A binder for this site has to solve two chemical problems at once. The target, a methyltransferase domain-containing protein from Clostridium, presents greasy and aromatic side chains that favor burial, interspersed with backbone groups and polar loops that need hydrogen-bond partners once water is displaced.

Target sequence: MANLLREKKALGVCIKDLDILSELKKEGYEIYLVTESVQEIINFQSSNYNKVYYFLDDYNSISFKKESFDIAILINNNCPMGEKYIKKIYSFLKKEGILYILNFKKENKIEAKKIFDNIKEDSKENILICQK

Starting design: MTKEELVEEIGKLQFEAVRDYQKTGDAEKSFEKAFKKVMKLLDDNGISIEDGLELLMEVKKVKQDSISDEQVREAFNEVHNYLNPNLNMVLLQQ

The design is a 94-residue minibinder that meets the target with its third and fourth helices. All structures and binding effects here are computed, reflecting a prediction model's judgment of the interface rather than any measurement. Each round alters the reference, meaning the best design so far, and substitutions always refer to the binder.

## Round 1: Position 92

With L92E, computed binding goes down sharply. Leu92, on the binder's fourth helix, rests against the target's Ile41, Gln45 and Tyr54, while the glutamate variant has no reliable pose. A charge probably suits this largely nonpolar patch poorly.

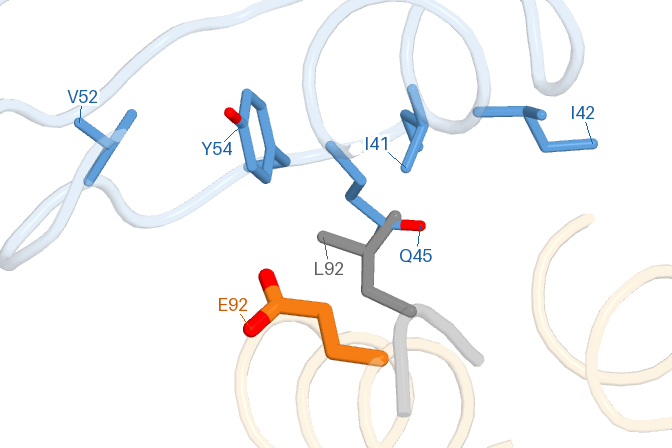
L92E near the target's Ile41, Gln45 and Tyr54, with the old side chain gray, the new one orange and target residues blue. Only one of the repeated predictions is pictured each time, with dashes for its possible hydrogen bonds; only those that persist from model to model count as bonds in the text.

## Round 2: Position 84

N84S makes predicted affinity much lower. The binder's Asn84, also on helix 4, touches the target's Phe55 and hydrogen-bonds to its Leu56 backbone. Serine could in principle make such a bond, but in this design the model cannot place the binder with confidence.

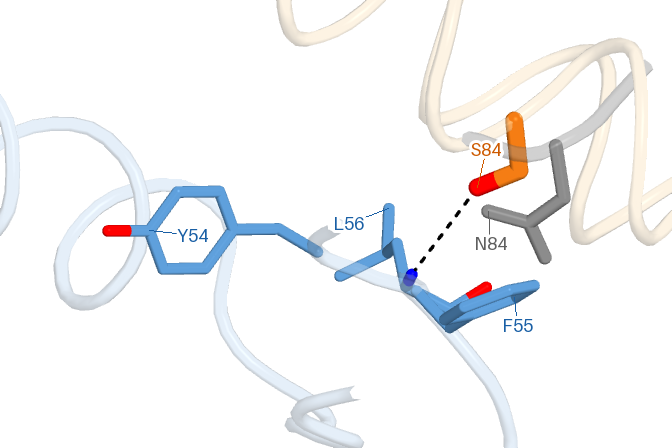
N84S beside the target's Tyr54, Phe55 and Leu56.

## Round 3: Position 60

K60R leaves computed binding about the same. On helix 3, either side chain forms a salt bridge with the target's Asp57 and a hydrogen bond to its Ser61 backbone. Arginine also leans against Ser61, to no evident benefit, so the reference keeps lysine.

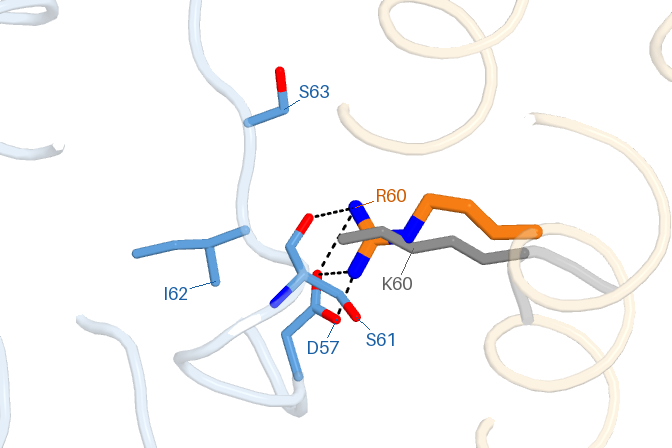
K60R with the target's Asp57, Ser61 and Ser63.

## Round 4: Positions 53 and 89

Together, L53F and M89R make the design far less likely to bind, by the model. The binder's Leu53, on helix 3, only grazes the target's Val38 and Leu56, and its Met89, on helix 4, brushes the target's Tyr53. No dependable pose emerges, and the added ring and added charge cannot be judged separately.

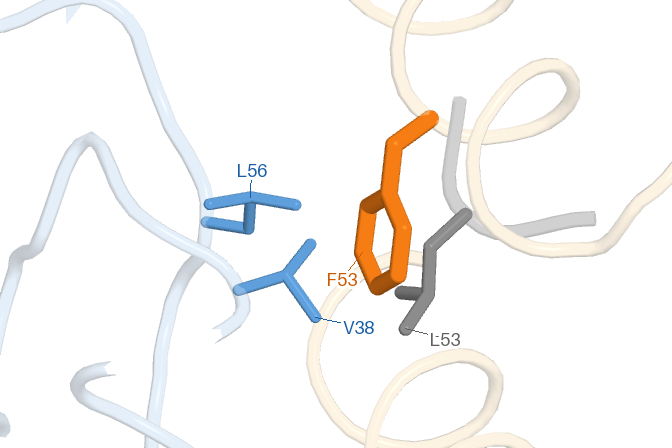
L53F near the target's Val38 and Leu56.

## Round 5: Position 84

Predicted affinity is much lower with N84E, and the binder's placement becomes uncertain. Unlike asparagine, a charged glutamate cannot donate a hydrogen bond, and it is longer. Either difference might upset the fit against the target's Phe55 and Leu56 backbone.

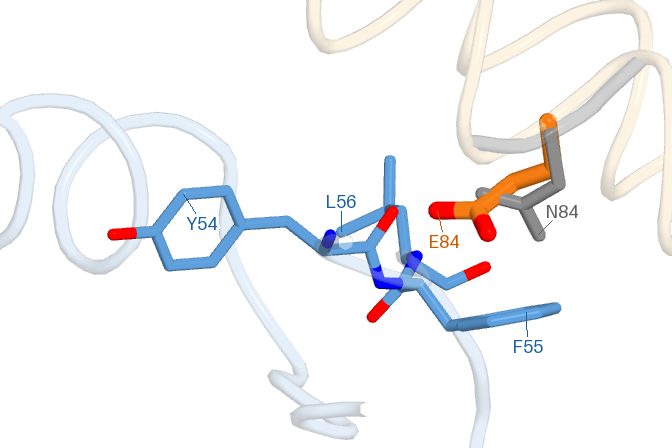
N84E, laid onto the earlier design's pose, beside the target's Tyr54, Phe55 and Leu56.

## Round 6: Position 92

L92F sends computed binding down. Phenylalanine keeps leucine's contacts with the target's Ile41 and Gln45 but misses Tyr54, suggesting that shape matters as well as greasiness. Elsewhere, the binder's Asn81 gains contact with the target's Phe64, while the binder's Asn77 loses its hydrogen bond to the target's Ser63 backbone.

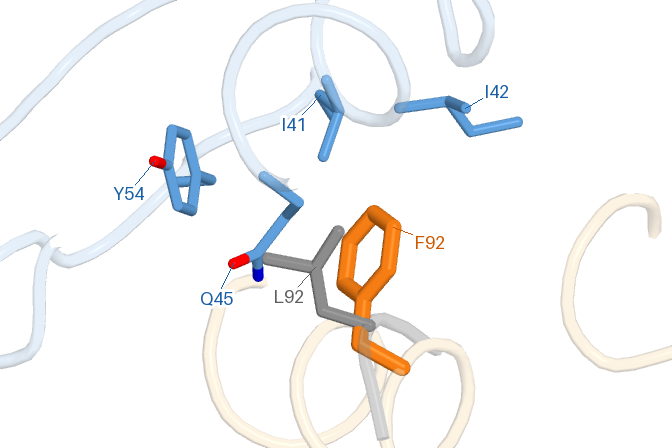
L92F among the target's Ile41, Gln45 and Tyr54.

## Round 7: Position 81

By the model, N81W is much less likely to bind. Asn81, on the binder's helix 4, lies against the target's Phe55 and hydrogen-bonds to its Ser63 backbone. Tryptophan yields no trustworthy pose, perhaps because its large ring cannot reproduce that compact arrangement.

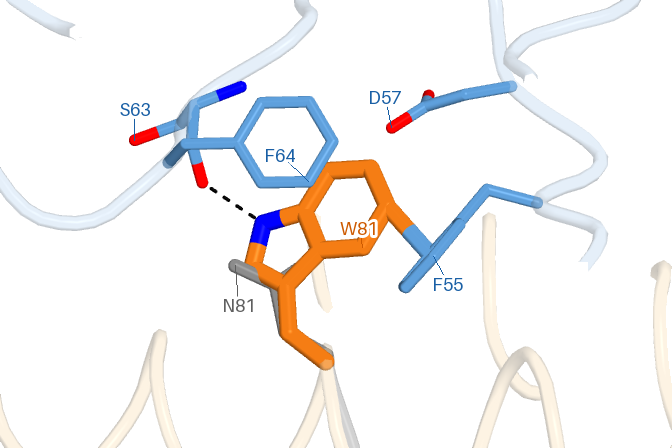
N81W near the target's Phe55, Ser63 and Phe64.

## Round 8: Position 50

For E50R, predicted affinity is lower. Glutamate and arginine both touch the target's Val38 from the binder's helix 3, so the contacts do not explain the cost of this charge reversal.

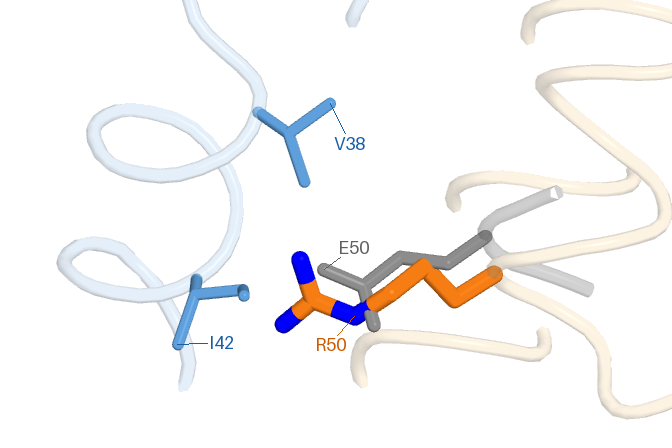
E50R beside the target's Val38 and Ile42.

## Round 9: Position 84

Computed binding goes down steeply with N84Q, and the model settles on no pose. Glutamine keeps asparagine's amide but holds it one carbon farther out. Having the same polar group is evidently not enough beside the target's Phe55 and Leu56.

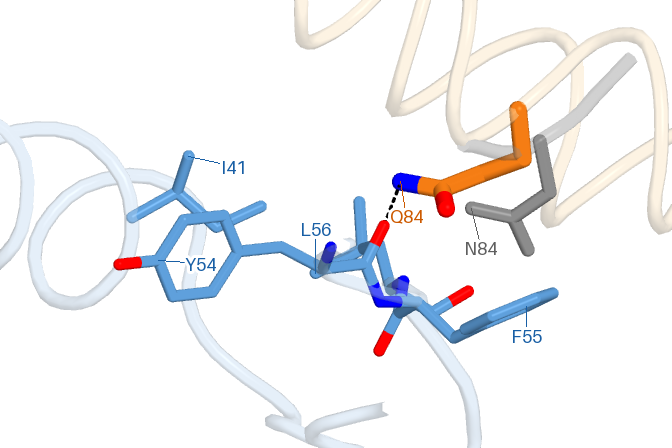
N84Q with the target's Tyr54, Phe55 and Leu56.

## Round 10: Position 81

N81Q leaves the design less likely to bind, by the model, and its pose is doubtful. Taken with the tryptophan result, this suggests that asparagine's short reach suits the space between the target's Phe55 and Ser63 backbone.

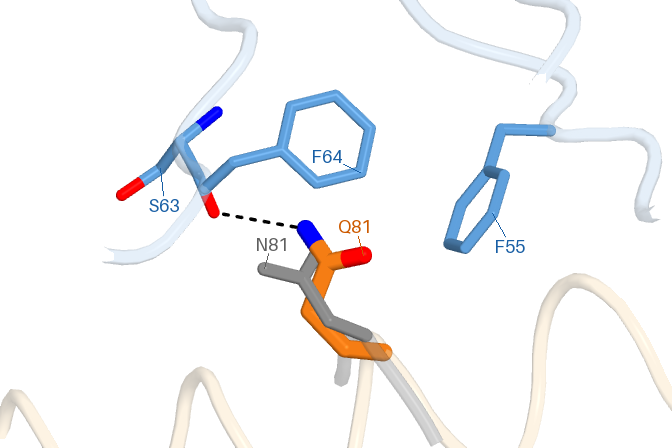
N81Q near the target's Phe55, Ser63 and Phe64.

## Round 11: Position 89

M89E gives lower predicted affinity. The binder's methionine skims the target's Tyr53, whereas glutamate makes no lasting contact. A nonpolar side chain may suit this fringe of the interface better, though the lost contact is a faint one.

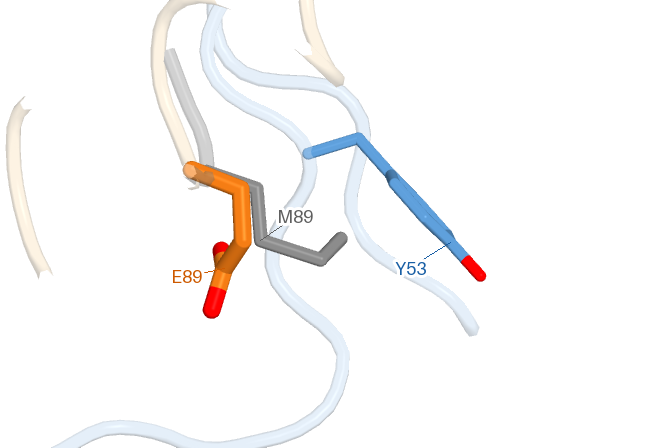
M89E near the target's Tyr53.

## Round 12: Position 92

Under L92H, computed binding goes down. The model offers no convincing pose to replace the one in which leucine meets the target's Ile41, Gln45 and Tyr54. A flat, polar ring is plausibly a poor stand-in for a branched hydrocarbon.

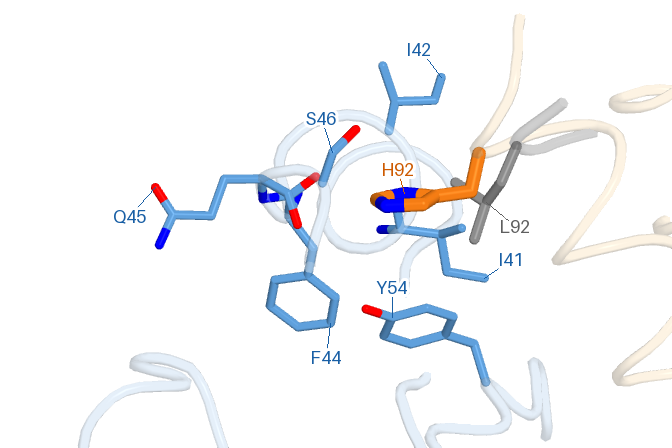
L92H among the target's Ile41, Gln45 and Tyr54.

## Round 13: Positions 91 and 92

Combining L91I and L92Y makes predicted affinity far lower, with no reliable pose. In the reference, still the starting design, Leu91 lightly touches the target's Val38, and Leu92 covers the patch around the target's Ile41. Trouble with tyrosine would match the other rings tried at 92, but isoleucine could also contribute.

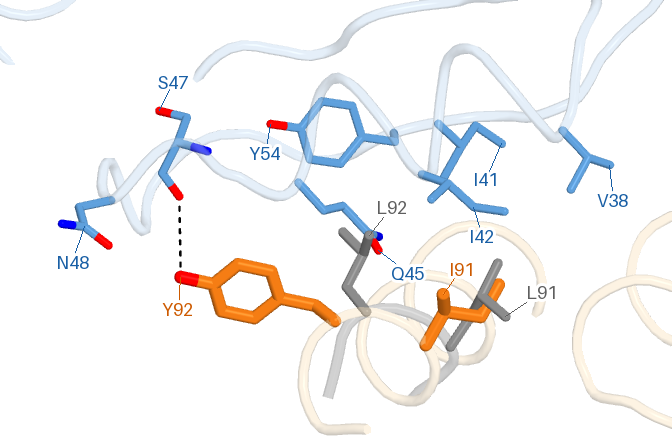
L91I and L92Y near the target's Val38, Ile41, Gln45 and Tyr54.

## Round 14: Position 85

With P85R, computed binding goes up, and this becomes the reference. Arginine keeps proline's contacts with the target's Tyr53 and Phe55. It may help by laying a long, positively charged side chain against those rings, or by restoring the backbone hydrogen bond that proline denies helix 4.

The binder's Lys60 now rests against the target's Ser61 and its Asn81 against the target's Phe64, while its Asn77 loses the bond to the target's Ser63 backbone. The latter two shifts also accompany L92F, so they are unlikely to explain the gain alone.

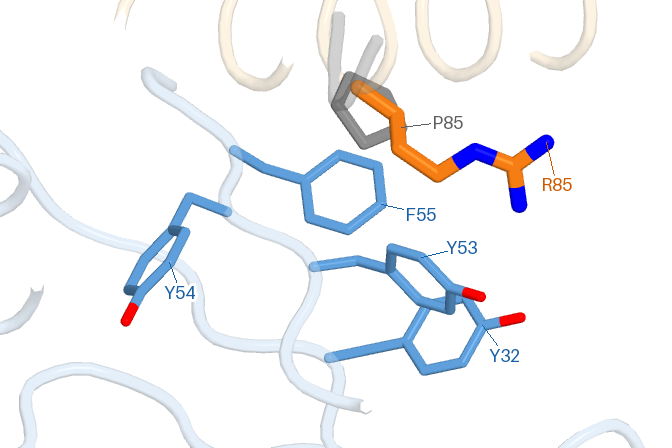
P85R beside the target's Tyr32, Tyr53 and Phe55.

## Round 15: Position 74

E74K makes the design far less likely to bind, by the model. Neither side chain holds a steady target contact from helix 4, although the binder's Asn81 loses touch with the target's Phe64. Repulsion from the target's nearby Lys66 is conceivable, but the contacts leave so large a drop unexplained.

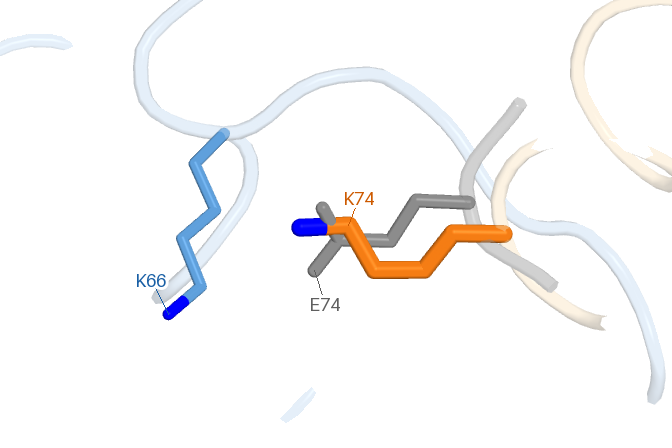
E74K and the target's Lys66.

## Round 16: Position 88

Predicted affinity is higher with N88S, which joins Arg85 in the reference. On helix 4, asparagine and serine both touch the target's Tyr54 and hydrogen-bond to its backbone. The contacts give no clear reason for the gain, though the smaller serine might let the helix sit more comfortably against this strand.

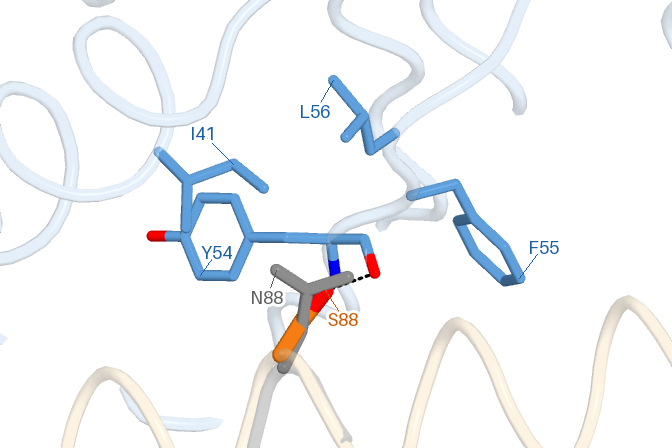
N88S with the target's Ile41, Tyr54 and Phe55.

## Round 17: Position 84

N84S sends computed binding up and is carried forward. Serine keeps the contact with the target's Phe55 and the hydrogen bond to its Leu56 backbone, giving up only asparagine's packing against Leu56.

The same substitution causes a large predicted loss in round 2, before the binder carries Arg85 and Ser88. Those neighbors may reposition the helix so that a shorter side chain fits, although the role of each is not isolated.

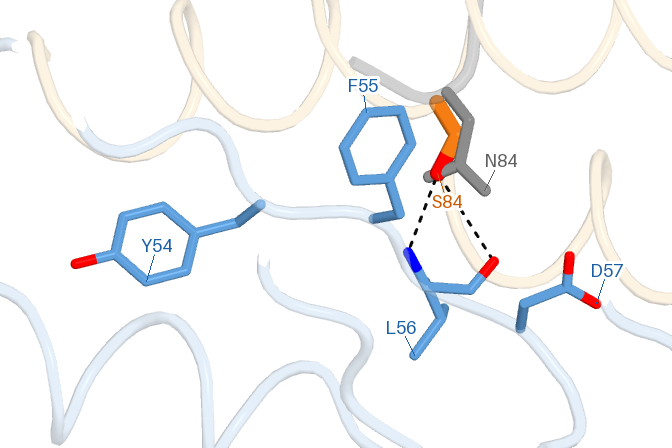
N84S beside the target's Tyr54, Phe55 and Leu56.

## Round 18: Positions 57 and 89

The pair M57L and M89I is more likely to bind, by the model, and both enter the reference. On helix 3, leucine keeps methionine's contacts with the target's Leu56 and Asp57. The binder's Met89 has no steady contact by this point, while isoleucine just reaches the target's Tyr53. Less flexible nonpolar side chains may help, but neither substitution can be credited alone.

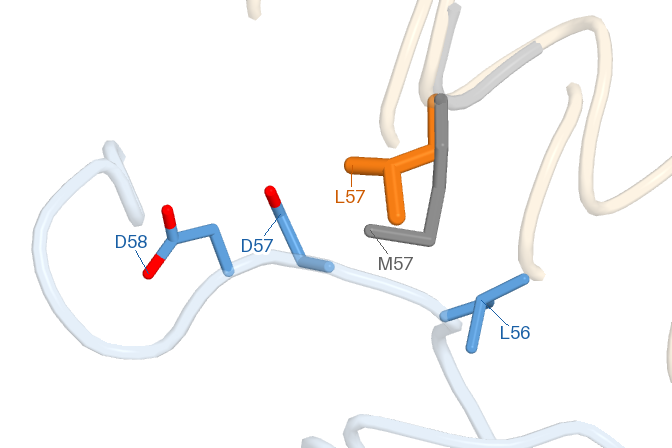
M57L near the target's Leu56, Asp57 and Asp58.

## What the predictions favor

The best design overall carries M57L, N84S, P85R, N88S and M89I. Its predicted affinity is far higher than at the start, and its interface is modelled with confidence.

Final design: MTKEELVEEIGKLQFEAVRDYQKTGDAEKSFEKAFKKVMKLLDDNGISIEDGLELLLEVKKVKQDSISDEQVREAFNEVHNYLSRNLSIVLLQQ

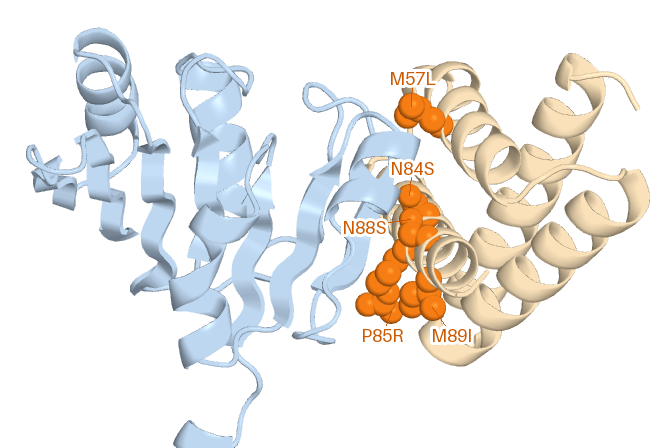
The final complex, with the target pale blue, the binder pale orange and side chains that differ from the start as orange spheres.

Along helix 4, the predictions favor short polar side chains that hydrogen-bond to the target's backbone: the binder's Asn81 to Ser63, Ser84 to Leu56 and Ser88 to Tyr54. The benefit of serine at 84 appears only with Arg85 and Ser88 in place. The binder's Arg85 lies against the target's Tyr53 and Phe55, and its Asn77 bonds to the target's Ser63 side chain.

Nonpolar patches call for aliphatic partners. The binder's Leu91 and Leu92 together cover the target's Val38, Ile41, Ile42 and Tyr54, with Leu92 also making a backbone hydrogen bond to the target's Gln45. On helix 3, the binder's Leu53, Leu57 and Glu54 gather around the target's Leu56, and its Glu50 touches the target's Val38. Either lysine or arginine at 60 pairs with the target's Asp57.

The predictions argue against longer side chains at the binder's positions 81 and 84, rings or a negative charge at 92, glutamate at 89, and reversing the charge of Glu50 or Glu74.